Stepwise redesign of an antibody Fv against a bacterial XRE family transcriptional regulator

The surface covered by the binder is a mostly polar, helical face of an XRE family transcriptional regulator from Bacteria; the sequence used may be only one domain of it. One edge of this face is rich in acidic side chains. Beside it lies a loop carrying glycine, tyrosine and histidine, and beyond that a helix offers glutamine, phenylalanine and histidine. Every structure and outcome described here is computed, not measured.

Target sequence: MSRELQNSPDILARAFGDVLRSVRKERGLSQEELGDESGYHRTYVSLLERGLKSPSLQTIFQLAHALNTPPSKLLADVEGVMREMTP
Starting heavy-chain and light-chain sequences: VH: EVQLVQSGAEVKKPGESLKISCKGSGYIDDEGIMHWVRQAPGQRLEWMGSIFLGIGEPAYNQKFKDRFVFSLDTSVSTAYLQISSLKAEDTAVYYCARRFLSGFAYWGQGTTVTVSS VL: DIQMTQSPSSVSASVGDRVTITCSASQGISKYLNWYQQKPGKAPKLLIYHTTTLQSGVPSRFSGSGSGTDFTLTISSLQPEDFATYYCQYSYGSLYTFGGGTKLEIK

The two are predicted to dock like this:
């Protein structure tokens, strides 16, 4: 994996998507229910989880609130996943 | 600082139409929701509906699905409420509002609409 | 459709009083309940969201409680600036319903 890929927006978006899906499933929420809880459309939640969109800081806080988890924990998990994506 | 600035007061006659603007400034959540709320003189707040800013998909309270249209112009960070075939009972203050976390944390100043013969 | 019923419709109180306003939902709404304050000629101001959480800048004399169908807003020691109309609001997904309001008047 190239150094550019290690820190690219694609890797960050994929890692965020993986963490978001994992936490959502732990809470027993569908994508539509998470959208309802956070104030986002179900389609946007799907795009985030597939790594096809990158969330703003505000989006991270809205989703963390809806998932009843600290934004800091969500981001720490994202960092962990990113480290696993790089050799 | 997030601010919502609405277009000015309107005095109209029955049968006319109008278009209220709500322009956001400061930090804008491109994928969030803009809400529209009506308050007739001396009456309660009524949620009219909303529009998802990213997709542009409106959702209407069943009471307001006729004659009321929500739309966006993302190039100028502005949401619109259009009312056609105005009636006297459309006399009200119309607010735009933004959800942050779970509540409507940001409100426009309101647009007073008076519909009279 | 979910109906939100506030009581009382109005209340008279003095500065320093403890005031409680109630809001009932026609069916269970978990904790998806917000409270707003509105003064004449002004836009509503968010006080409390998700039943119990104070909005930033709201004085700690305001508190919310409840779950399911029955909710309360409490002002522990009424101040002159608290005379206003208070609204509850069900807030979930694309369904948003305001209560009828409770007008808090000076005695």
């Amino acid at each position: 994996m190239s150094r550019e890929l290690q820190n690219s927006p694609d890797i960050l978006a994929r890692a965020f998507g993986d963490v978001l899906r994992s936490v959502r499933k732990e809470r027993g929420l569908s994508q539509e229910e998470l959208g309802d809880e956070s104030g986002y459309h179900r389609t946007y939640v799907s795009l985030l989880e597939r790594g096809l969109k990158s969330p703003s800081l505000q989006t991270i806080f809205q989703l963390a609130h809806a998932l009843n988890t600290p934004p800091s924990k969500l981001l720490a998990d994202v960092e962990g996943v990113m480290r696993e994506m790089t050799p | 600082e997030v601010q919502l600035v609405q277009s000015g007061a309107e005095v109209k006659k029955p049968g006319e139409s109008l278009k209220i603007s709500c322009k956001g400034s400061g930090y804008i959540d491109d994928e969030g929701i803009m809400h529209w709320v009506r308050q007739a003189p001396g009456q309660r707040l009524e949620w009219m509906g909303s529009i998802f800013l990213g997709i542009g998909e409106p959702a209407y309270n069943q009471k307001f699905k006729d004659r009321f249209v929500f739309s966006l112009d993302t190039s100028v960070s502005t949401a619109y409420l259009q009312i056609s075939s105005l009636k006297a009972e459309d006399t009200a203050v119309y607010y735009c509002a933004r959800r942050f976390l779970s509540g409507f944390a940001y409100w426009g100043q309101g647009t007073t609409v008076t519909v009279s013969s | 459709d979910i109906q939100m019923t506030q009581s009382p419709s109005s209340v008279s109180a003095s500065v320093g009083d403890r005031v409680t306003i109630t809001c009932s939902a026609s069916q269970g709404i978990s904790k998806y309940l917000n409270w707003y304050q509105q003064k004449p000629g002004k836009a509503p101001k968010l006080l409390i969201y998700h039943t119990t959480t104070l909005q930033s800048g709201v004085p700690s004399r305001f508190s919310g409680s409840g779950s399911g169908t029955d909710f309360t807003l409490t002002i522990s020691s009424l101040q002159p600036e608290d005379f206003a109309t208070y609204y509850c609001q069900y807030s979930y997904g694309s369904l948003y319903t305001f209560g009828g309001g409770t007008k808090l008047e000076i005695k």

Numbering runs sequentially along each chain. In the starting model, heavy-chain CDR1 and CDR2 lie over target Y40, H41, Y44, K53 and Q58. Heavy-chain CDR3 reaches from target D36, E37 and G39 across to Q62 and H65, while light-chain Y32 and Y92 sit against D36 and E37. Each step below is compared with the template, meaning the best design so far.

The first step pairs heavy-chain swaps Y27N (CDR1) and R99F (CDR3). For binding to the target, the pair is predicted to be strongly detrimental, and the template is kept. Y27 only grazes target Q58, but the R99 side chain hydrogen-bonds to the backbone of D36 and E37 and lies against G39. Phenylalanine has no polar group to replace those bonds, which probably matters, though the pair cannot be separated and the new interface is not modelled with confidence.

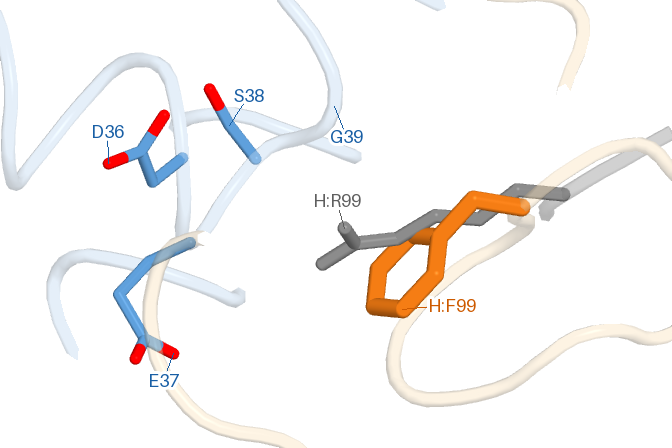
Heavy-chain R99F near target D36, E37, S38 and G39, with the old side chain gray, the new one orange and the target blue. Each close-up shows one of several predicted models, with close polar atoms joined by dashes; the discussion ignores those that don't recur across predictions.

The next step is heavy-chain E31N, in CDR1. In the event of this swap, affinity for the target will probably decrease, so the template is unchanged. E31 contacts target Y40 and Y44 and forms a salt bridge with K53. Asparagine is uncharged and cannot keep that salt bridge, a likely reason for the loss, although the variant's own contacts are not confidently placed.

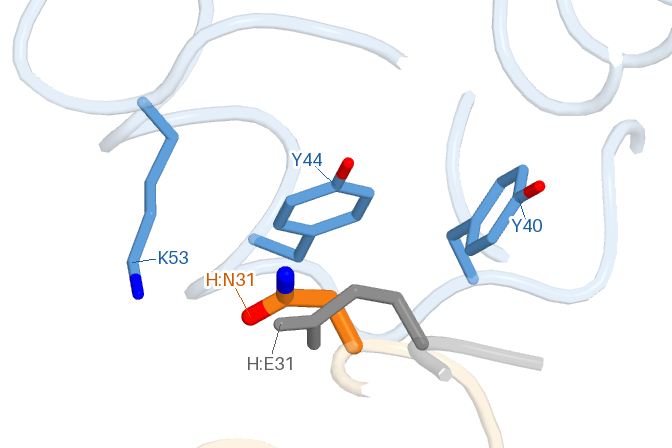
Heavy-chain E31N near target Y40, Y44 and K53.

Next comes heavy-chain I33Q, also in CDR1. The I33Q variant is likely to bind the target far more avidly than the template, and it becomes the new template. I33 makes only slight contact with target G39, whereas the Q33 side chain hydrogen-bonds to the backbone of G39. A polar side chain probably suits this exposed stretch of backbone better than a greasy one.

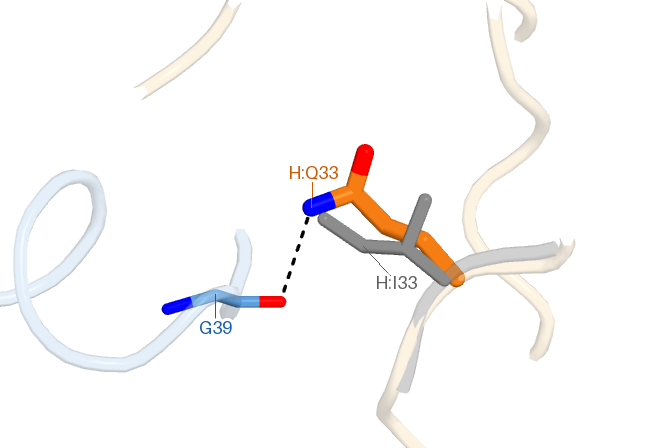
Heavy-chain I33Q near target G39.

Heavy-chain F52Y, in CDR2, follows. For binding to the target, this swap is predicted to be neutral, and the template stays. Both aromatic rings rest on target Y40 and H41, so the added hydroxyl seems to change little. Elsewhere, light-chain Y92 loses its contact with D36, with no visible cost.

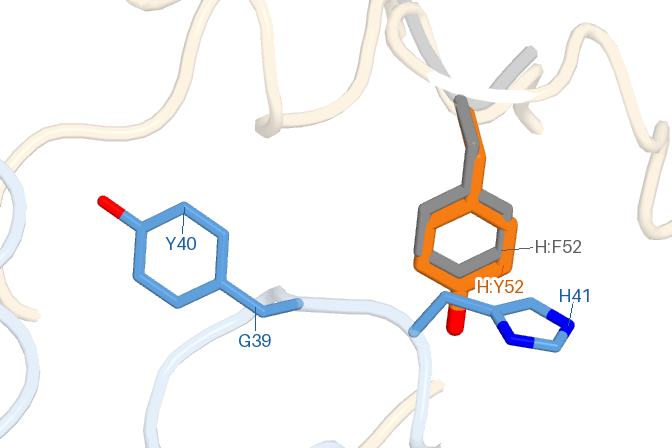
Heavy-chain F52Y near target G39, Y40 and H41.

This step combines heavy-chain E31N, F52Y and I55V. In the event of all three, affinity for the target will probably stay put, and the template is not replaced. N31 still covers target Y40 and Y44 but gives up the K53 salt bridge; Y52 keeps Y40 and H41, and V55 keeps H41. Q33 exchanges its hydrogen bond to the G39 backbone for simple packing. The retained packing may offset the lost charge pair, but the contacts do not settle why E31N is tolerated here and not earlier.

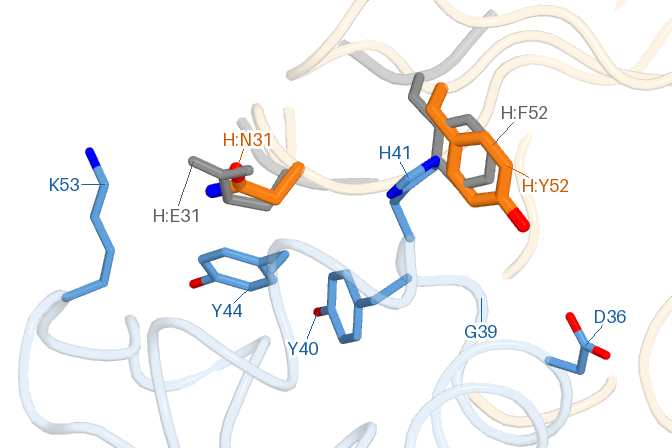
Heavy-chain E31N and F52Y near target D36, G39, Y40, H41, Y44 and K53.

Heavy-chain Y27L and G32Q, both in CDR1, are now joined by light-chain Y32H, in CDR1 of that chain. The combined variant is likely to bind the target far less avidly than the template, which is retained. Y27 had packed on target Q58 and bonded to its backbone; L27 holds no steady contact. H32 on the light chain likewise loses E37, and heavy-chain E31 loses its salt bridge with K53. Q32 does gain a hydrogen bond to the S38 backbone and packing on Y40 and Q62, but these evidently do not compensate. The blame cannot be divided among the swaps.

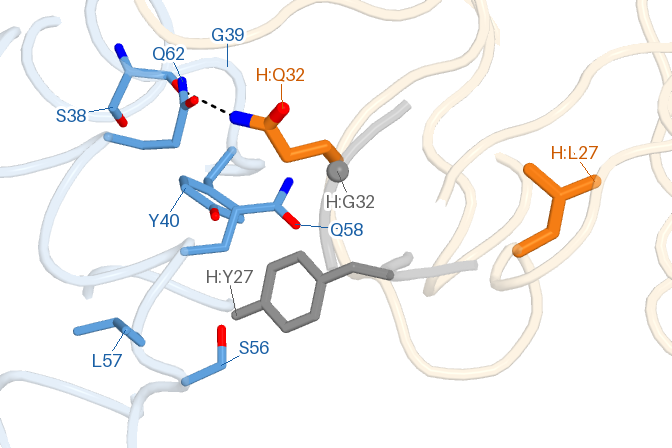
Heavy-chain Y27L and G32Q near target S38, G39, Y40, S56, L57, Q58 and Q62.

Heavy-chain D30E and light-chain Y32R, both in CDR1 of their chains, come next. For binding to the target, the pair is predicted to be beneficial, and it is carried into the template. Residue 30 has no steady contact before or after. On the light chain, Y32 had packed on and hydrogen-bonded to target E37; R32 forms a salt bridge with it instead. Placing positive charge against an acid is the likelier source of the gain, though the pair was not split.

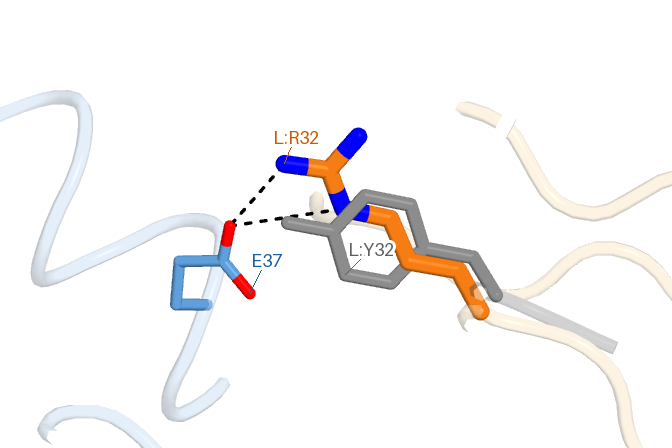
Light-chain Y32R near target E37.

The following step is heavy-chain S102T, in CDR3. In the event of this swap, affinity for the target will probably stay put, leaving the template as it is. S102 hydrogen-bonds to target H65, while T102 merely grazes it, and light-chain Y49 also lets go of H65. This bond therefore appears to contribute little by itself.

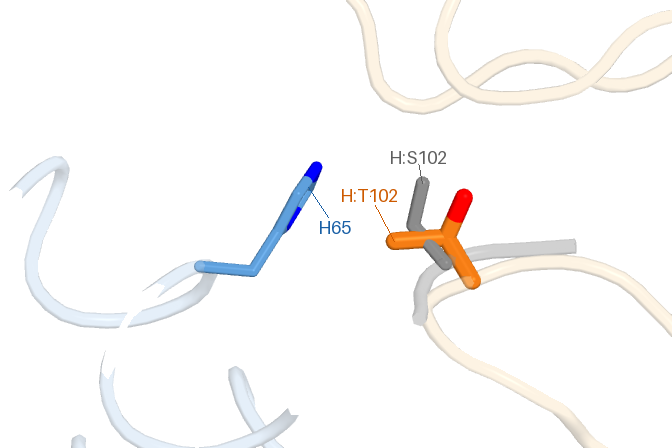
Heavy-chain S102T near target H65.

Heavy-chain Q33Y is then combined with light-chain Y49N (framework) and Y92L (CDR3). The triple variant is likely to bind the target far less avidly than the template, so nothing is carried forward. Y33 gains packing on target G39, Y40 and H41, but heavy-chain F52 loses Y40 and I55 loses H41. N49 loses H65, and L92 keeps D36 but not E37. The bulkier Y33 may crowd its CDR2 neighbours, although three swaps share the result.

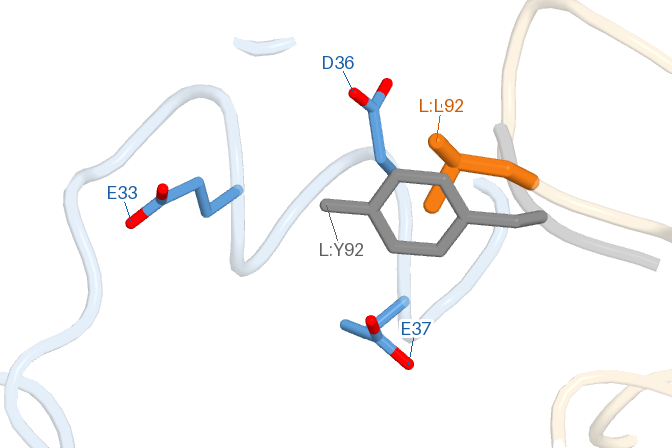
Light-chain Y92L near target E33, D36 and E37.

Next are heavy-chain E31L (CDR1) and S102E (CDR3). For binding to the target, the pair is predicted to be detrimental, and the template holds. L31 still packs on target Y40 and Y44 but, being uncharged, cannot pair with K53. E102 keeps the hydrogen bond to H65 and adds packing, while L101 loses F61 and light-chain H50 loses H65. Loss of the K53 salt bridge is a plausible cause, not an isolated one.

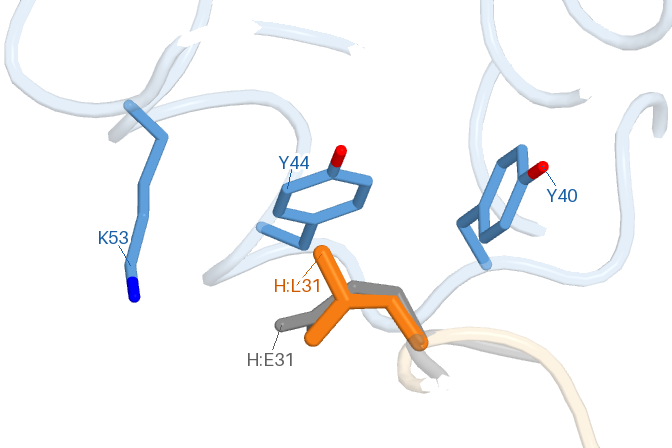
Heavy-chain E31L near target Y40, Y44 and K53.

Three heavy-chain swaps follow: F52S in CDR2, with F100E and S102Y in CDR3. In the event of all three, affinity for the target will probably fall sharply, and the template is kept. S52 retains target H41 but not Y40, and E100 makes only marginal contact where F100 had packed on Q58. Y102 still reaches H65, now bonding to its backbone. Replacing two aromatic rings with small or charged groups probably strips away packing, though the shares are unknown.

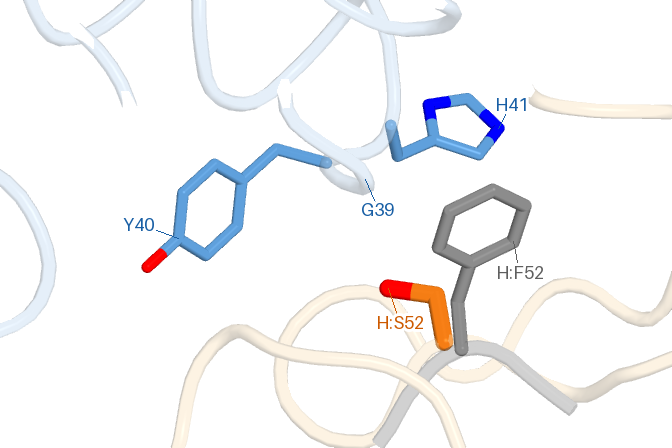
Heavy-chain F52S near target G39, Y40 and H41.

Heavy-chain Y27W, in CDR1, is tried with light-chain Y92N, in CDR3. The double variant is likely to bind the target less avidly than the template, which does not change. Y27 hydrogen-bonds to target S56 and packs on Q58, but W27 holds nothing steadily. N92 only skims D36 and E37, and the neighbouring G93 loses its backbone bond to D36. The smaller asparagine probably covers the acidic edge less well; which swap costs more is unresolved.

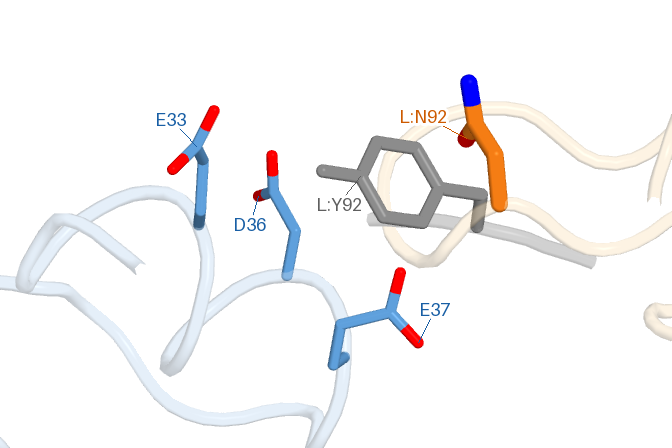
Light-chain Y92N near target E33, D36 and E37.

This step joins heavy-chain F52Y (CDR2) and L101F (CDR3) to light-chain S94R (CDR3). For binding to the target, the trio is predicted to be beneficial, and it forms the new template. Y52 keeps target Y40 and H41. F101 covers F61, Q62 and H65 and preserves the backbone bond to Q62. S94 had no steady contact, whereas R94 packs on E32 and forms salt bridges with E32 and D36. New positive charge beside two acids is a likely contributor, but no swap is isolated here.

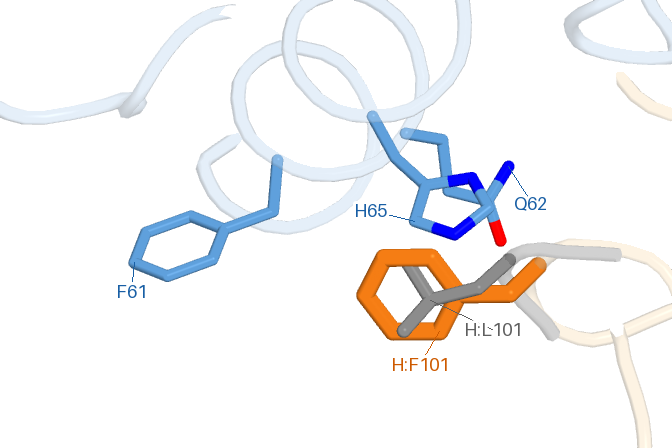
Heavy-chain L101F near target F61, Q62 and H65.

Heavy-chain I55S and E57T, both in CDR2, are combined with light-chain G93K, in CDR3. In the event of these swaps, affinity for the target will probably decrease, so the template remains. S55 loses target H41 and T43, and T57 packs on H41 without the former hydrogen bond. K93 rests on D36 but loses the backbone bond that G93 made there. Small, polar S55 probably cannot replace isoleucine's packing, one possible cause among three.

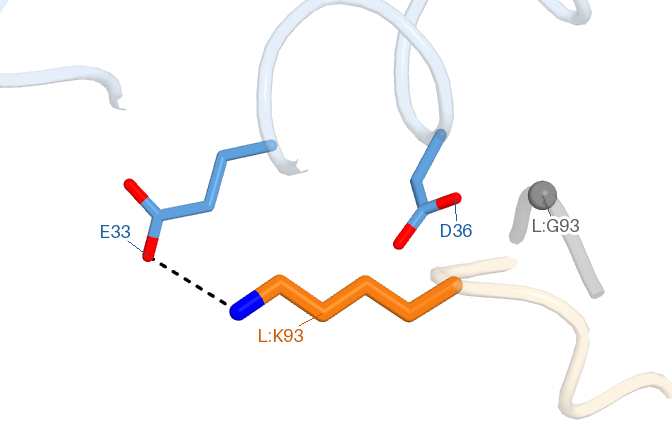
Light-chain G93K near target E33 and D36.

Heavy-chain G32Y (CDR1) and light-chain R94K (CDR3) are paired next. The double variant is likely to bind the target far less avidly than the template, which is retained. K94 keeps both salt bridges, to target E32 and D36. Y32 gains packing on Y40 and a hydrogen bond to Q58, yet Y27 loses Q58 and D29 loses Y40. The large ring may displace its neighbours in the loop, but this pair alone does not prove it.

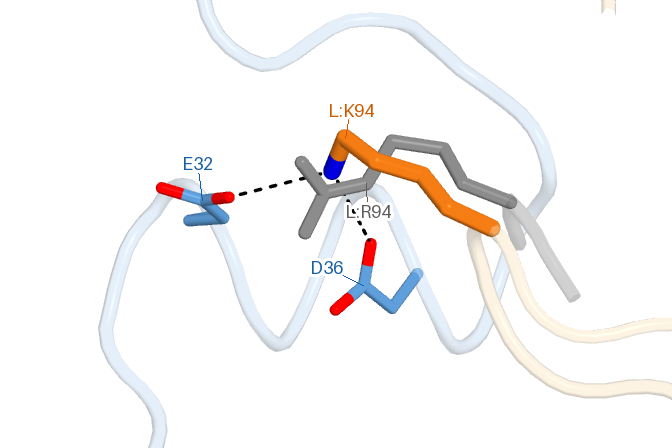
Light-chain R94K near target E32 and D36, from the pairing with heavy-chain G32Y.

Light-chain R94K returns, now with heavy-chain Y27S in CDR1. For binding to the target, the pair is predicted to be neutral, and the template stands. S27 gives up the hydrogen bond to target S56 and barely meets Q58, while D29 gains a bond to Q62. K94 again holds E32 and D36, consistent with lysine's matching charge. This makes G32Y the stronger suspect in the preceding step.

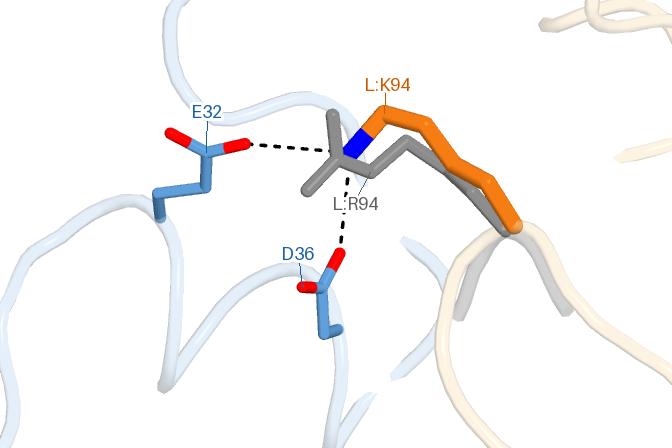
Light-chain R94K near target E32 and D36, from the pairing with heavy-chain Y27S.

Heavy-chain Y52V (CDR2) is combined with light-chain R32K (CDR1) and Y92S (CDR3). In the event of all three, affinity for the target will probably fall sharply, and the template is unaltered. K32 keeps the salt bridge with target E37. V52, however, touches H41 but not Y40, and S92 only brushes D36. Losing two aromatic side chains is the likelier cause, without proof of either one's share.

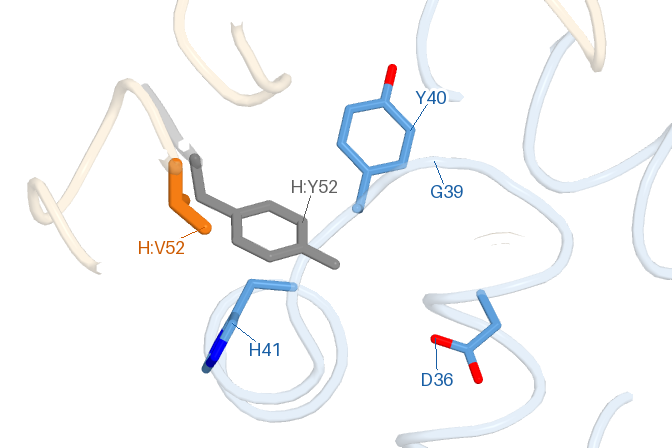
Heavy-chain Y52V near target D36, G39, Y40 and H41.

Heavy-chain E57K (CDR2) and F101L (CDR3) are tested with light-chain G93D (CDR3). The triple variant is likely to bind the target less avidly than the template, which is left in place. L101 keeps every listed contact of F101. K57 hardly meets target H41, and D93 packs on D36 in place of the backbone bond. Setting one acid against another is probably unfavourable, though E57K may contribute too.

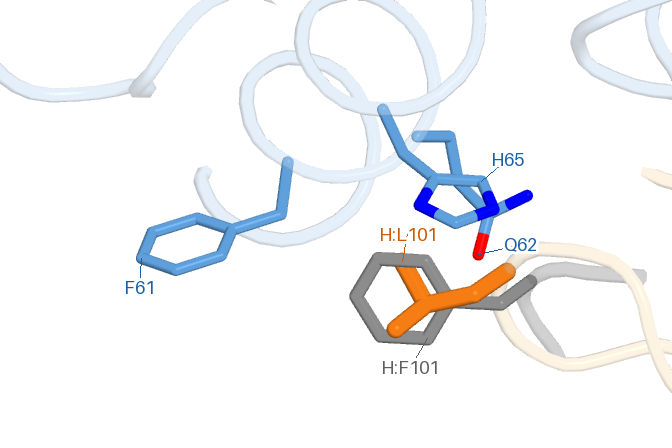
Heavy-chain F101L near target F61, Q62 and H65.

The best design overall is therefore the template formed by heavy-chain D30E, I33Q, F52Y and L101F with light-chain Y32R and S94R. It is predicted to bind far better than the starting design.

Final heavy-chain and light-chain sequences: VH: EVQLVQSGAEVKKPGESLKISCKGSGYIDEEGQMHWVRQAPGQRLEWMGSIYLGIGEPAYNQKFKDRFVFSLDTSVSTAYLQISSLKAEDTAVYYCARRFFSGFAYWGQGTTVTVSS VL: DIQMTQSPSSVSASVGDRVTITCSASQGISKRLNWYQQKPGKAPKLLIYHTTTLQSGVPSRFSGSGSGTDFTLTISSLQPEDFATYYCQYSYGRLYTFGGGTKLEIK

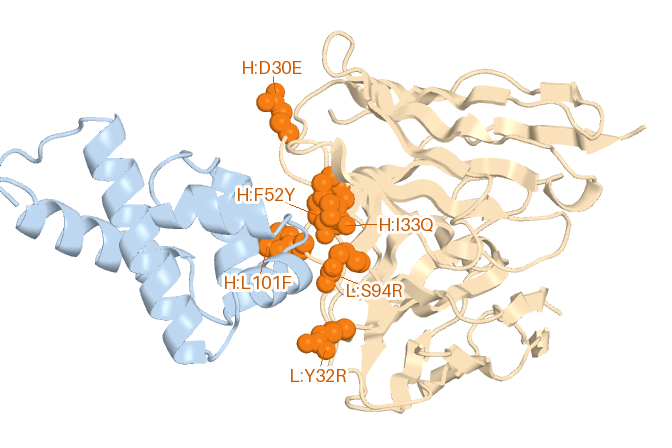
The whole final complex, with the target pale blue, the binder pale orange and the side chains that differ from the start as orange spheres.

What the predictions favor is a binder that matches each part of this surface. Against target E32, D36 and E37, light-chain positions 32 and 94 call for positive charge; lysine at 94 appears tolerated, while lysine at 32 was seen only in a losing combination. Light-chain Y92 is best left aromatic and G93 left as glycine, since their replacements all appear in losing combinations. Near G39, heavy-chain Q33 has the clearest support, having been tested alone, and R99 is worth keeping. Heavy-chain G32 should stay small: both larger replacements accompany sharp losses. Over Y40 and H41, position 52 wants an aromatic ring, either phenylalanine or tyrosine, with a hydrophobic residue at 55 and glutamate at 57 as reasonable, less certain choices. Glutamate at 31 suits K53, though asparagine is tolerated in one combination. Around F61, Q62 and H65, position 101 favors a hydrophobic side chain, and serine or threonine serves at 102. Position 27 is ambiguous, as serine passes in one pairing. Above all, avoid adding acids beside the acidic edge or trading buried-looking aromatic contacts for small side chains.